# Fitting a nanobody to a cupredoxin domain

The target, a cupredoxin domain-containing protein from Rhodospirillales, presents strands and loops where hydrophobic side chains lie among lysines, glutamates and asparagines. A binder must cover the greasy parts without stranding their polar neighbours away from water.

Target sequence: MNGMTKHLTLAVMALILAASSAFADEIGVYNLTMSKEKFLPERIEIPAETKVSIMIDNQGDATEKLNFLVNHERVLPGGKATRLFIGPLEPGEYKFVGIYHPERSFIIIAK

Starting nanobody: EVQLVESGGGLVQAGGSLRLSCVASGITFPLDFLAWYRQPPGNERDWVATIQGSYTDYADSVKGRFTVSRDNAKNTLYLQMNSLEPEDTATYYCWDNDSRIWGQGTLVTVSS

Co-folded model of the target and the binder:
């Protein structure tokens, strides 16, 4: 009884820590997928003046080169998720464009 | 409405050179973010080169052989292609990122 209770208490504490970590990961993290044809979603709203994390899952096998802001590029290897840190951004719209496939783009709206 | 018209394509032997032009018309704003793409026969369109302000970048397959440039007074984008190879055979398109408009294309054929 006491030994089982102590193990159950430890498991509950571990679950609480895991849940807290999951909530923290969802706060300030934005997820995108990239298929052959497009990014989903194509528009993301983030808070202005705030550094955020964007996770991009390239679901294809081909690499993309993402251009954003002048002179800023990031490689998105095929079949992998890539984390970008963005901001702090002044309020406005910011376009991110696939260099290899320019019809693929998404917009970050900082407000 | 912005329109892009490529020219300068043709038949050339391997090792030769061509200069492509892309003239923009109907513009009401400065062109800034422009690129060249090519579509080999029976294949998908591939990126060739980008110019954005003073920044240029090239596909690995053309680095050192191709040079992208622009003449703002003429609203014209250029692609100088040197040391042409049969694998460079394609229809070449210019792309304006701001208007998201393709040109009509110009055919380059490189014979061995």
């Amino acid at each position: 009884m006491n030994g089982m209770t102590k193990h159950l208490t430890l498991a509950v504490m571990a679950l609480i820590l895991a849940a807290s970590s999951a909530f923290a990961d969802e706060i300030g993290v934005y997820n995108l997928t990239m298929s052959k044809e497009k990014f989903l979603p194509e528009r993301i709203e983030i808070p202005a003046e705030t550094k955020v994390s964007i996770m991009i899952d390239n679901q294809g096998d081909a690499t993309e080169k993402l251009n954003f802001l002048v002179n800023h590029e990031r490689v998105l290897p095929g079949g992998k998720a890539t984390r970008l840190f963005i901001g702090p951004l002044e309020p406005g719209e910011y376009k991110f464009v696939g260099i290899y496939h320019p019809e693929r783009s998404f917009i970050i709206i900082a407000k | 409405e912005v329109q892009l018209v490529e020219s300068g394509g043709g038949l050339v032997q391997a090792g030769g050179s061509l200069r492509l032009s892309c003239v923009a018309s109907g513009i009401t704003f400065p062109l800034d973010f422009l690129a060249w793409y090519r579509q080999p026969p029976g294949n998908e369109r591939d990126w060739v080169a980008t110019i954005q302000g003073s920044y240029t970048d090239y596909a690995d397959s053309v680095k050192g052989r191709f040079t992208v440039s622009r003449d703002n007074a003429k609203n014209t984008l250029y692609l100088q292609m040197n040391s042409l190879e049969p694998e460079d055979t394609a229809t070449y398109y210019c792309w304006d990122n701001d208007s998201r408009i393709w040109g009509q294309g110009t055919l380059v054929t490189v014979s061995s």

Every structure and binding outcome here comes from computation rather than measurement. Residues are numbered sequentially along each chain, not by an antibody scheme. All mutations are in the nanobody, and each variant is built from and compared with the baseline, the best design so far.

## Phe29 to Leu

Phe29, in CDR1, has no lasting contact with the target. Does Phe29 to Leu improve the predicted fit?

Result: Yes, predicted binding improves, and Leu29 enters the baseline. Leucine makes no steady contact either, so the interface offers no explanation.

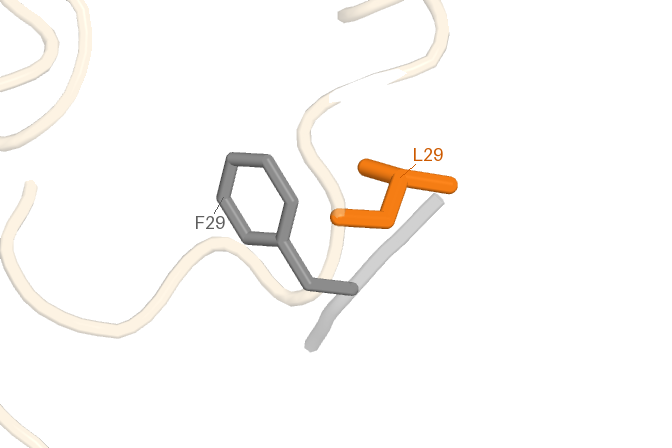
Phe29 to Leu, with no target residue near enough to draw; close-ups show old side chains in gray, new ones in orange and target residues in blue. Dashes in these pictures mark polar contacts in a single prediction; the text goes by what most predictions agree on, which may be fewer bonds.

## Gln52 to Trp, Tyr55 to Met, Arg100 to Lys

In CDR2, Gln52 rests against target Val70, while Tyr55 touches target Asn71 and hydrogen-bonds to Glu73. In CDR3, Arg100 hydrogen-bonds to target Ser105 and the Glu103 backbone. Is a colleague right to expect poorer binding from this variant?

Result: Yes, predicted binding is far poorer, and the baseline stands. The variant has no reliable placement on the target, and no single mutation can be blamed.

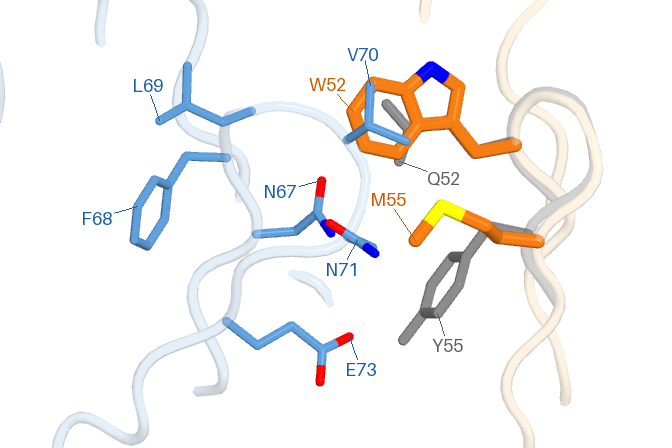
Gln52 to Trp and Tyr55 to Met, overlaid on the baseline pose near target Val70, Asn71 and Glu73.

## Pro30 to Ser, Leu34 to Val, Asn97 to His

Pro30 and Leu34, in CDR1, make no steady target contact; Asn97, in CDR3, lies against target Val97. If we make these mutations, do we lose predicted affinity?

Result: No, it stays about level, and the baseline is unchanged. His97 touches target Lys95 and Val97 and hydrogen-bonds to Ser105 and the Pro102 backbone. Binder Asp32 also pairs with target Lys95. The added polar contacts may only repay the cost of shedding water.

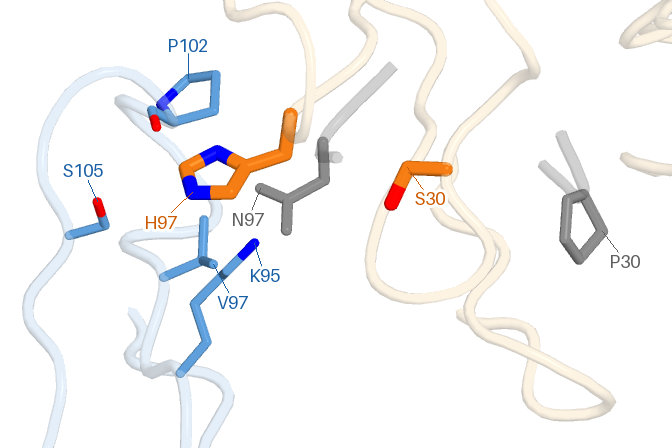
Asn97 to His and Pro30 to Ser, with target Lys95, Val97, Pro102 and Ser105.

## Tyr55 to Gln

Tyr55 leans on target Asn71 and hydrogen-bonds to Glu73. Is predicted binding lost with Tyr55 to Gln?

Result: Yes, it declines sharply, so Tyr55 stays. No dependable pose emerges. Glutamine can hydrogen-bond but lacks the ring's rigidity and reach, which this particular baseline may rely on.

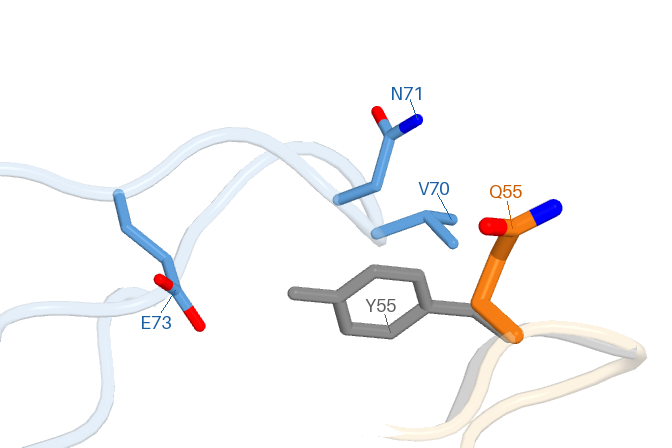
Tyr55 to Gln, overlaid on the baseline pose beside target Val70, Asn71 and Glu73.

## Asn97 to Phe

Binder Asn97 touches only Val97 on the target. Should Asn97 to Phe be avoided?

Result: No, it greatly boosts predicted binding, and Phe97 joins the baseline. It covers target Val97, Ile99 and Pro102, and a backbone hydrogen bond links it to target Lys95. A broad nonpolar ring probably suits this hydrophobic patch better than a small amide. Elsewhere, binder Glu44 gains a salt bridge to target Lys36, and binder Tyr55 lets go of target Glu73.

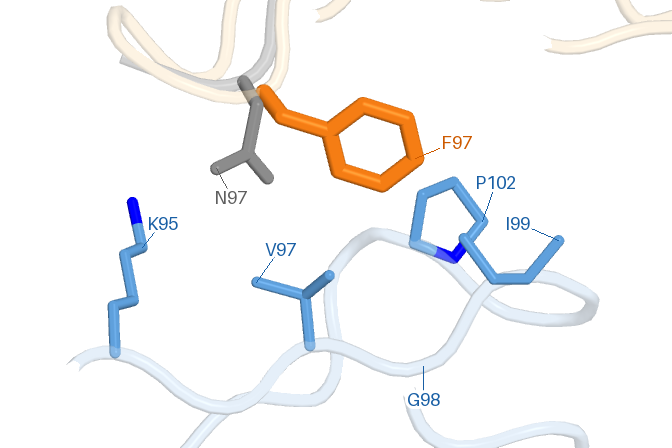
Asn97 to Phe, with target Lys95, Val97, Ile99 and Pro102.

## Phe97 to Leu

Phe97 spans target Val97, Ile99 and Pro102. Does Phe97 to Leu improve complementarity in the model?

Result: No, predicted binding worsens greatly, and Phe97 remains. Leucine touches target Lys95 and Val97 but misses Ile99 and Pro102, and the backbone hydrogen bond disappears. Hydrophobicity alone seems insufficient without the ring's span.

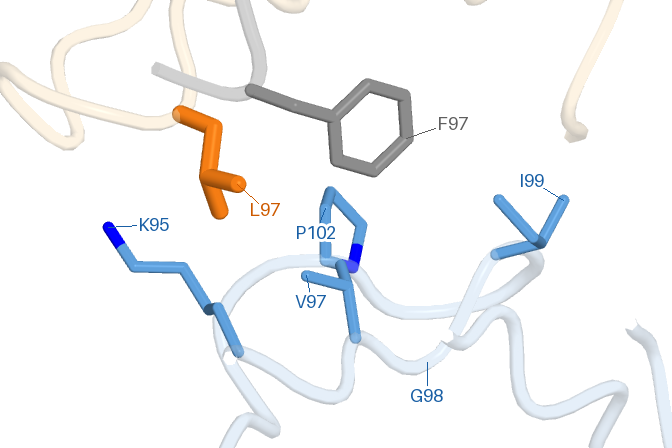
Phe97 to Leu, with target Lys95, Val97, Ile99 and Pro102.

## Ser99 to Ala

Ser99, in CDR3, has no persistent partner on the target. Is it true, as a colleague suspects, that Ser99 to Ala is predicted to bind more poorly?

Result: No, predicted binding is comparable, and the baseline holds. Alanine also stays clear of the target, suggesting that the serine hydroxyl does little. Binder Gln52 slips off target Val70 without evident cost.

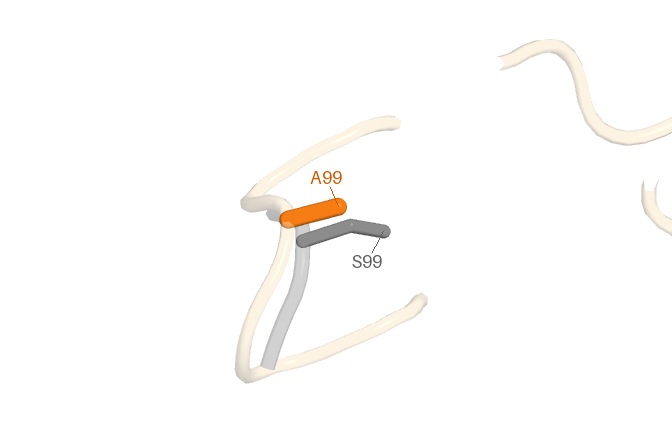
Ser99 to Ala, with no target residue close enough to show.

## Gln52 to Val, Tyr55 to Gln, Arg100 to Lys

Gln52 touches target Val70, and Tyr55 now hydrogen-bonds to target Asn71. Arg100 bonds to target Ser105 and the Glu103 backbone, near the like charge of Lys95. If we make these mutations, does modelled affinity suffer?

Result: Yes, predicted affinity falls, and the variant is set aside. Val52 touches target Asn71 instead of Val70, and Gln55 preserves the tyrosine's contacts. Lys100 keeps target Ser105 but loses Glu103. Arginine's broader hydrogen-bonding group may matter, though its contribution is not isolated.

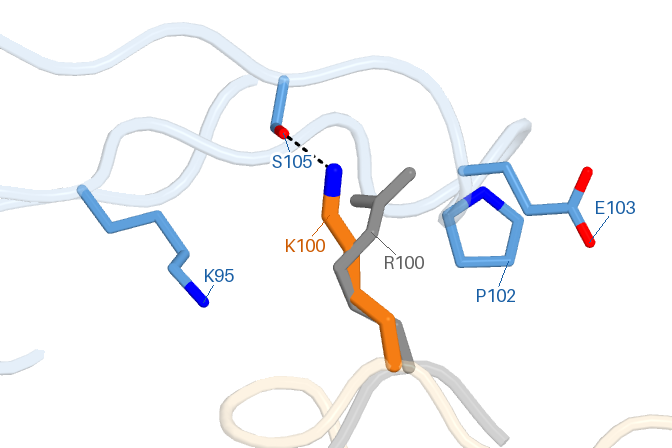
Arg100 to Lys, with target Lys95, Pro102, Glu103 and Ser105.

## Trp95 to Tyr

Trp95, at the base of CDR3, lies against target Pro102 and Glu103. Is predicted binding lost with Trp95 to Tyr?

Result: Yes, it declines, so Trp95 is retained. Tyrosine keeps target Pro102 but misses Glu103, and binder Arg100 also stops nestling against that glutamate. The larger indole probably fills this space more completely.

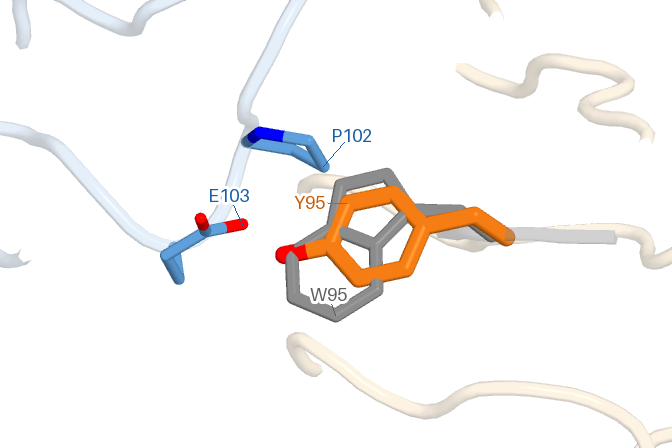
Trp95 to Tyr, beside target Pro102 and Glu103.

## Phe33 to Met, Gln52 to Leu, Arg100 to Asn

Phe33, in CDR1, touches target Val97; Gln52 meets target Val70; Arg100 holds target Glu103 and Ser105. Should this combination be avoided?

Result: Yes, predicted binding drops steeply, and the baseline stays. The complex cannot be modelled with confidence. Contacts in all three CDRs are disturbed together, so their separate costs are unknown.

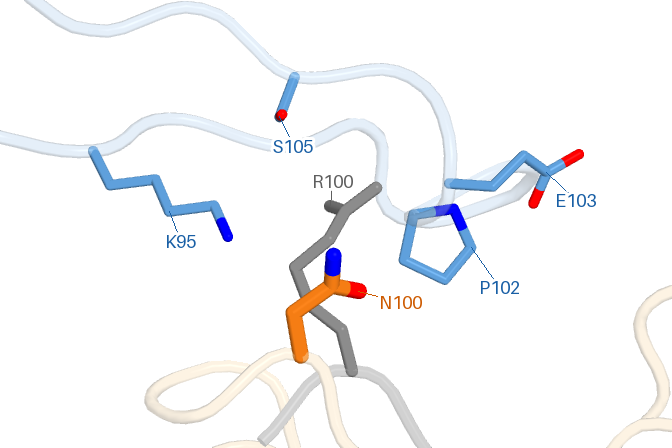
Arg100 to Asn, with target Lys95, Pro102, Glu103 and Ser105.

## Phe33 to Val

Phe33 rests on target Val97, which binder Phe97 also touches. Does Phe33 to Val improve the predicted fit?

Result: No, predicted binding is far worse, and Phe33 is kept. No trustworthy pose is found. Valine is probably too short to cover the patch, and the ring may also support neighbouring binder loops.

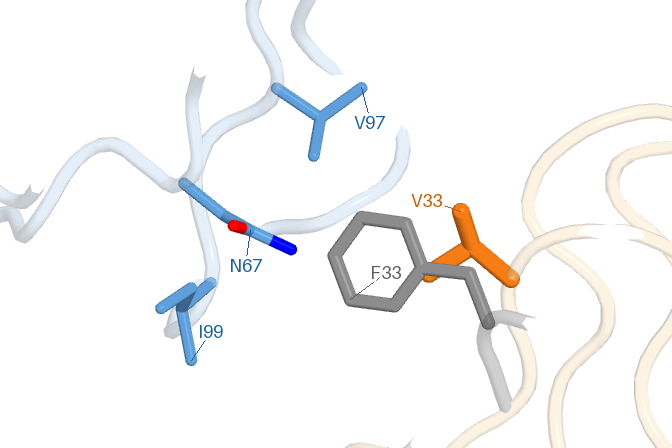
Phe33 to Val, with target Asn67, Val97 and Ile99.

## Gln52 to Trp

Gln52 sits against target Val70. Would you side with a colleague who expects Gln52 to Trp to weaken binding?

Result: No, predicted binding is comparable, and the baseline keeps Gln52. Tryptophan spreads over target Asn67, Phe68 and Val70. Binder Asp98 gains a salt bridge to target Lys95, while binder Glu44 loses its bridge to target Lys36. There appears to be room for bulk here, but little reward.

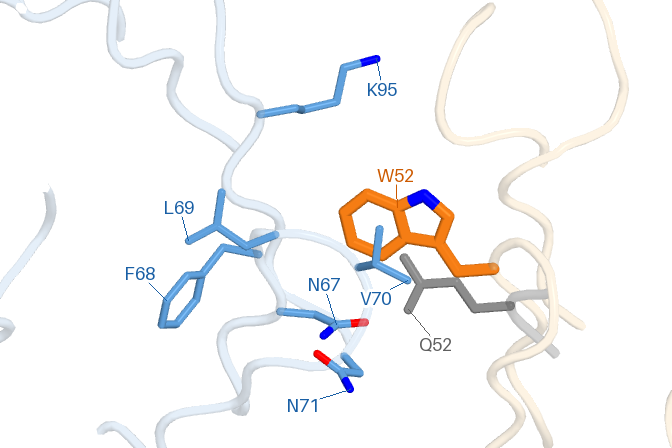
Gln52 to Trp, with target Asn67, Phe68 and Val70.

## Phe97 to Met

Phe97 covers target Val97, Ile99 and Pro102. If we make Phe97 to Met, do we lose predicted affinity?

Result: Yes, it falls a long way, and Phe97 stays. Like leucine, methionine touches only target Lys95 and Val97 and loses the backbone hydrogen bond. A new salt bridge from binder Asp98 to target Lys95 does not rescue it. A flexible chain seems a poor substitute for a flat ring.

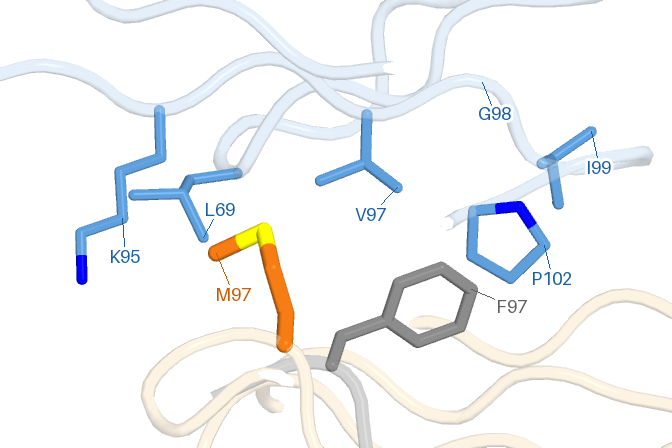
Phe97 to Met, with target Lys95, Val97, Ile99 and Pro102.

## Asp32 to Gln, Thr50 to Trp, Ser99 to Ala

Asp32 in CDR1 and Ser99 in CDR3 lack steady contacts, while Thr50 in CDR2 only grazes target Ile99. Is predicted binding lost with these mutations?

Result: No, predicted binding gains, and all three enter the baseline. Trp50 lies on target Ile99 and hydrogen-bonds to Glu73, while Gln32 and Ala99 stay out of contact. An indole offers both a nonpolar face and a hydrogen-bond donor, which plausibly suits this boundary, but the gain belongs to the mutations as a group.

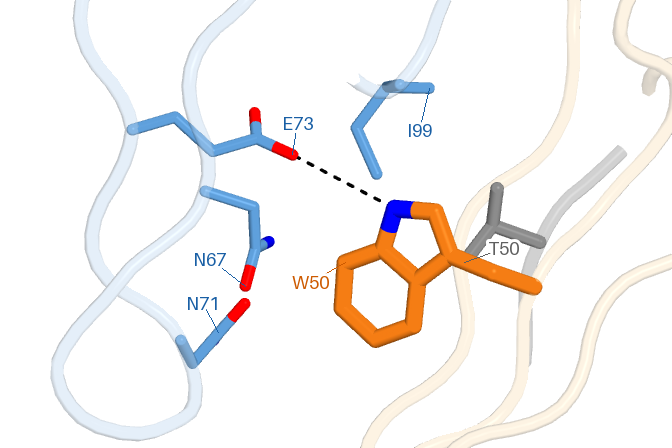
Thr50 to Trp, with target Asn67, Asn71, Glu73 and Ile99.

## Trp50 to Thr, Tyr55 to Asp, Ala99 to Arg

Trp50 bridges target Ile99 and Glu73, Tyr55 rests on target Val70 and Asn71, and Ala99 has no steady partner. Should these mutations be avoided?

Result: Not necessarily; they are predicted to be about neutral, and the baseline stands. Thr50 only brushes target Ile99, Asp55 hydrogen-bonds to target Asn71, and Arg99 makes no lasting contact. Binder Phe33 now reaches target Ile99, perhaps compensating for the missing indole. Neither Trp50 nor Tyr55 appears indispensable in this setting.

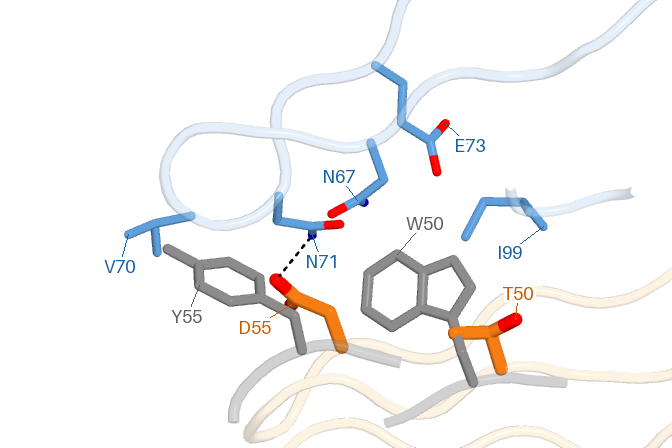
Trp50 to Thr and Tyr55 to Asp, with target Val70, Asn71, Glu73 and Ile99.

## Gln52 to Glu

Gln52 now hydrogen-bonds to target Asn67 and the backbone of Val70, against which it also rests. Does Gln52 to Glu improve modelled complementarity?

Result: No, predicted binding worsens severely, so Gln52 remains. The variant has no credible pose. Glutamate has nearly the same shape but cannot donate hydrogen bonds, and its charge is probably costly to bury against this loop.

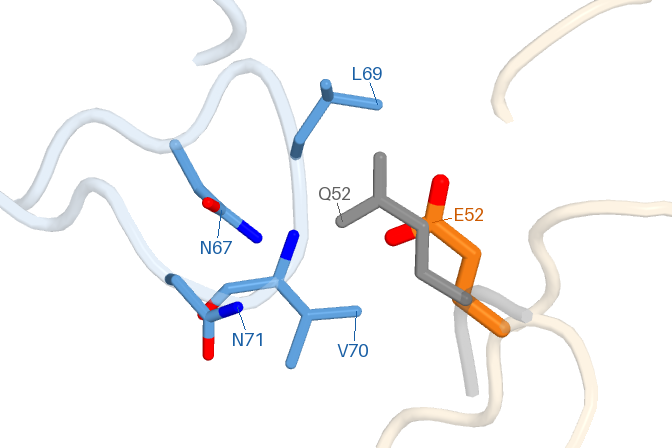
Gln52 to Glu, with target Asn67, Leu69, Val70 and Asn71.

## Trp50 to Thr, Phe97 to Asn, Ala99 to Ser

Trp50 engages target Ile99 and Glu73, Phe97 covers target Val97, Ile99 and Pro102, and Ala99 has no steady contact. Is a colleague right to expect poorer binding when these revert to their starting residues?

Result: Yes, predicted binding is far poorer, and the baseline is unchanged. No convincing pose remains. Earlier variants make the loss of Phe97 the likeliest cause, though it is not isolated here.

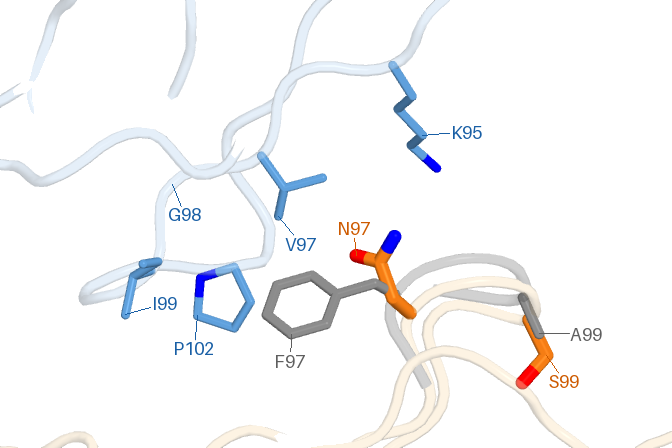
Phe97 to Asn and Ala99 to Ser, with target Lys95, Val97, Ile99 and Pro102.

## What the predictions favor

The best design carries Phe29 to Leu, Asp32 to Gln, Thr50 to Trp, Asn97 to Phe and Ser99 to Ala. Its interface is modelled confidently, and it is predicted to bind far better than the start.

Final nanobody: EVQLVESGGGLVQAGGSLRLSCVASGITLPLQFLAWYRQPPGNERDWVAWIQGSYTDYADSVKGRFTVSRDNAKNTLYLQMNSLEPEDTATYYCWDFDARIWGQGTLVTVSS

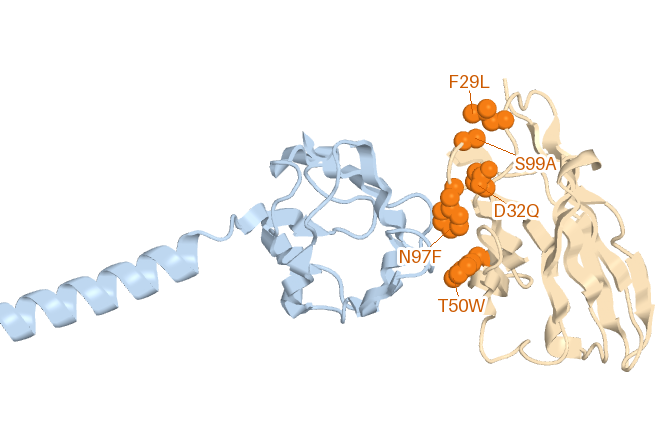
The final complex, with the target pale blue, the binder pale orange and side chains that differ from the start as orange spheres.

Above all, the predictions favor aromatic cover for target Val97, Ile99 and Pro102. Binder Phe97 spans this patch, supported by Phe33 and Trp95. The framework residues Tyr37, Trp47 and Trp102 extend the cover, although they are never varied. Trp50 fits between target Ile99 and Glu73 but appears replaceable.

Around the patch, the modelled interface uses matched polar partners. Binder Arg100 holds target Glu103 and Ser105, and every variant replacing it fares worse, though always alongside other mutations. Binder Asp57 and Asp98 pair with target Lys65 and Lys95, respectively. Binder position 52 accepts an uncharged glutamine or tryptophan beside target Val70, while the need for Tyr55 seems to depend on the rest of the design.

The predictions argue against aliphatic replacements for binder Phe97 or Phe33, a smaller ring at binder position 95, and a negative charge at binder position 52.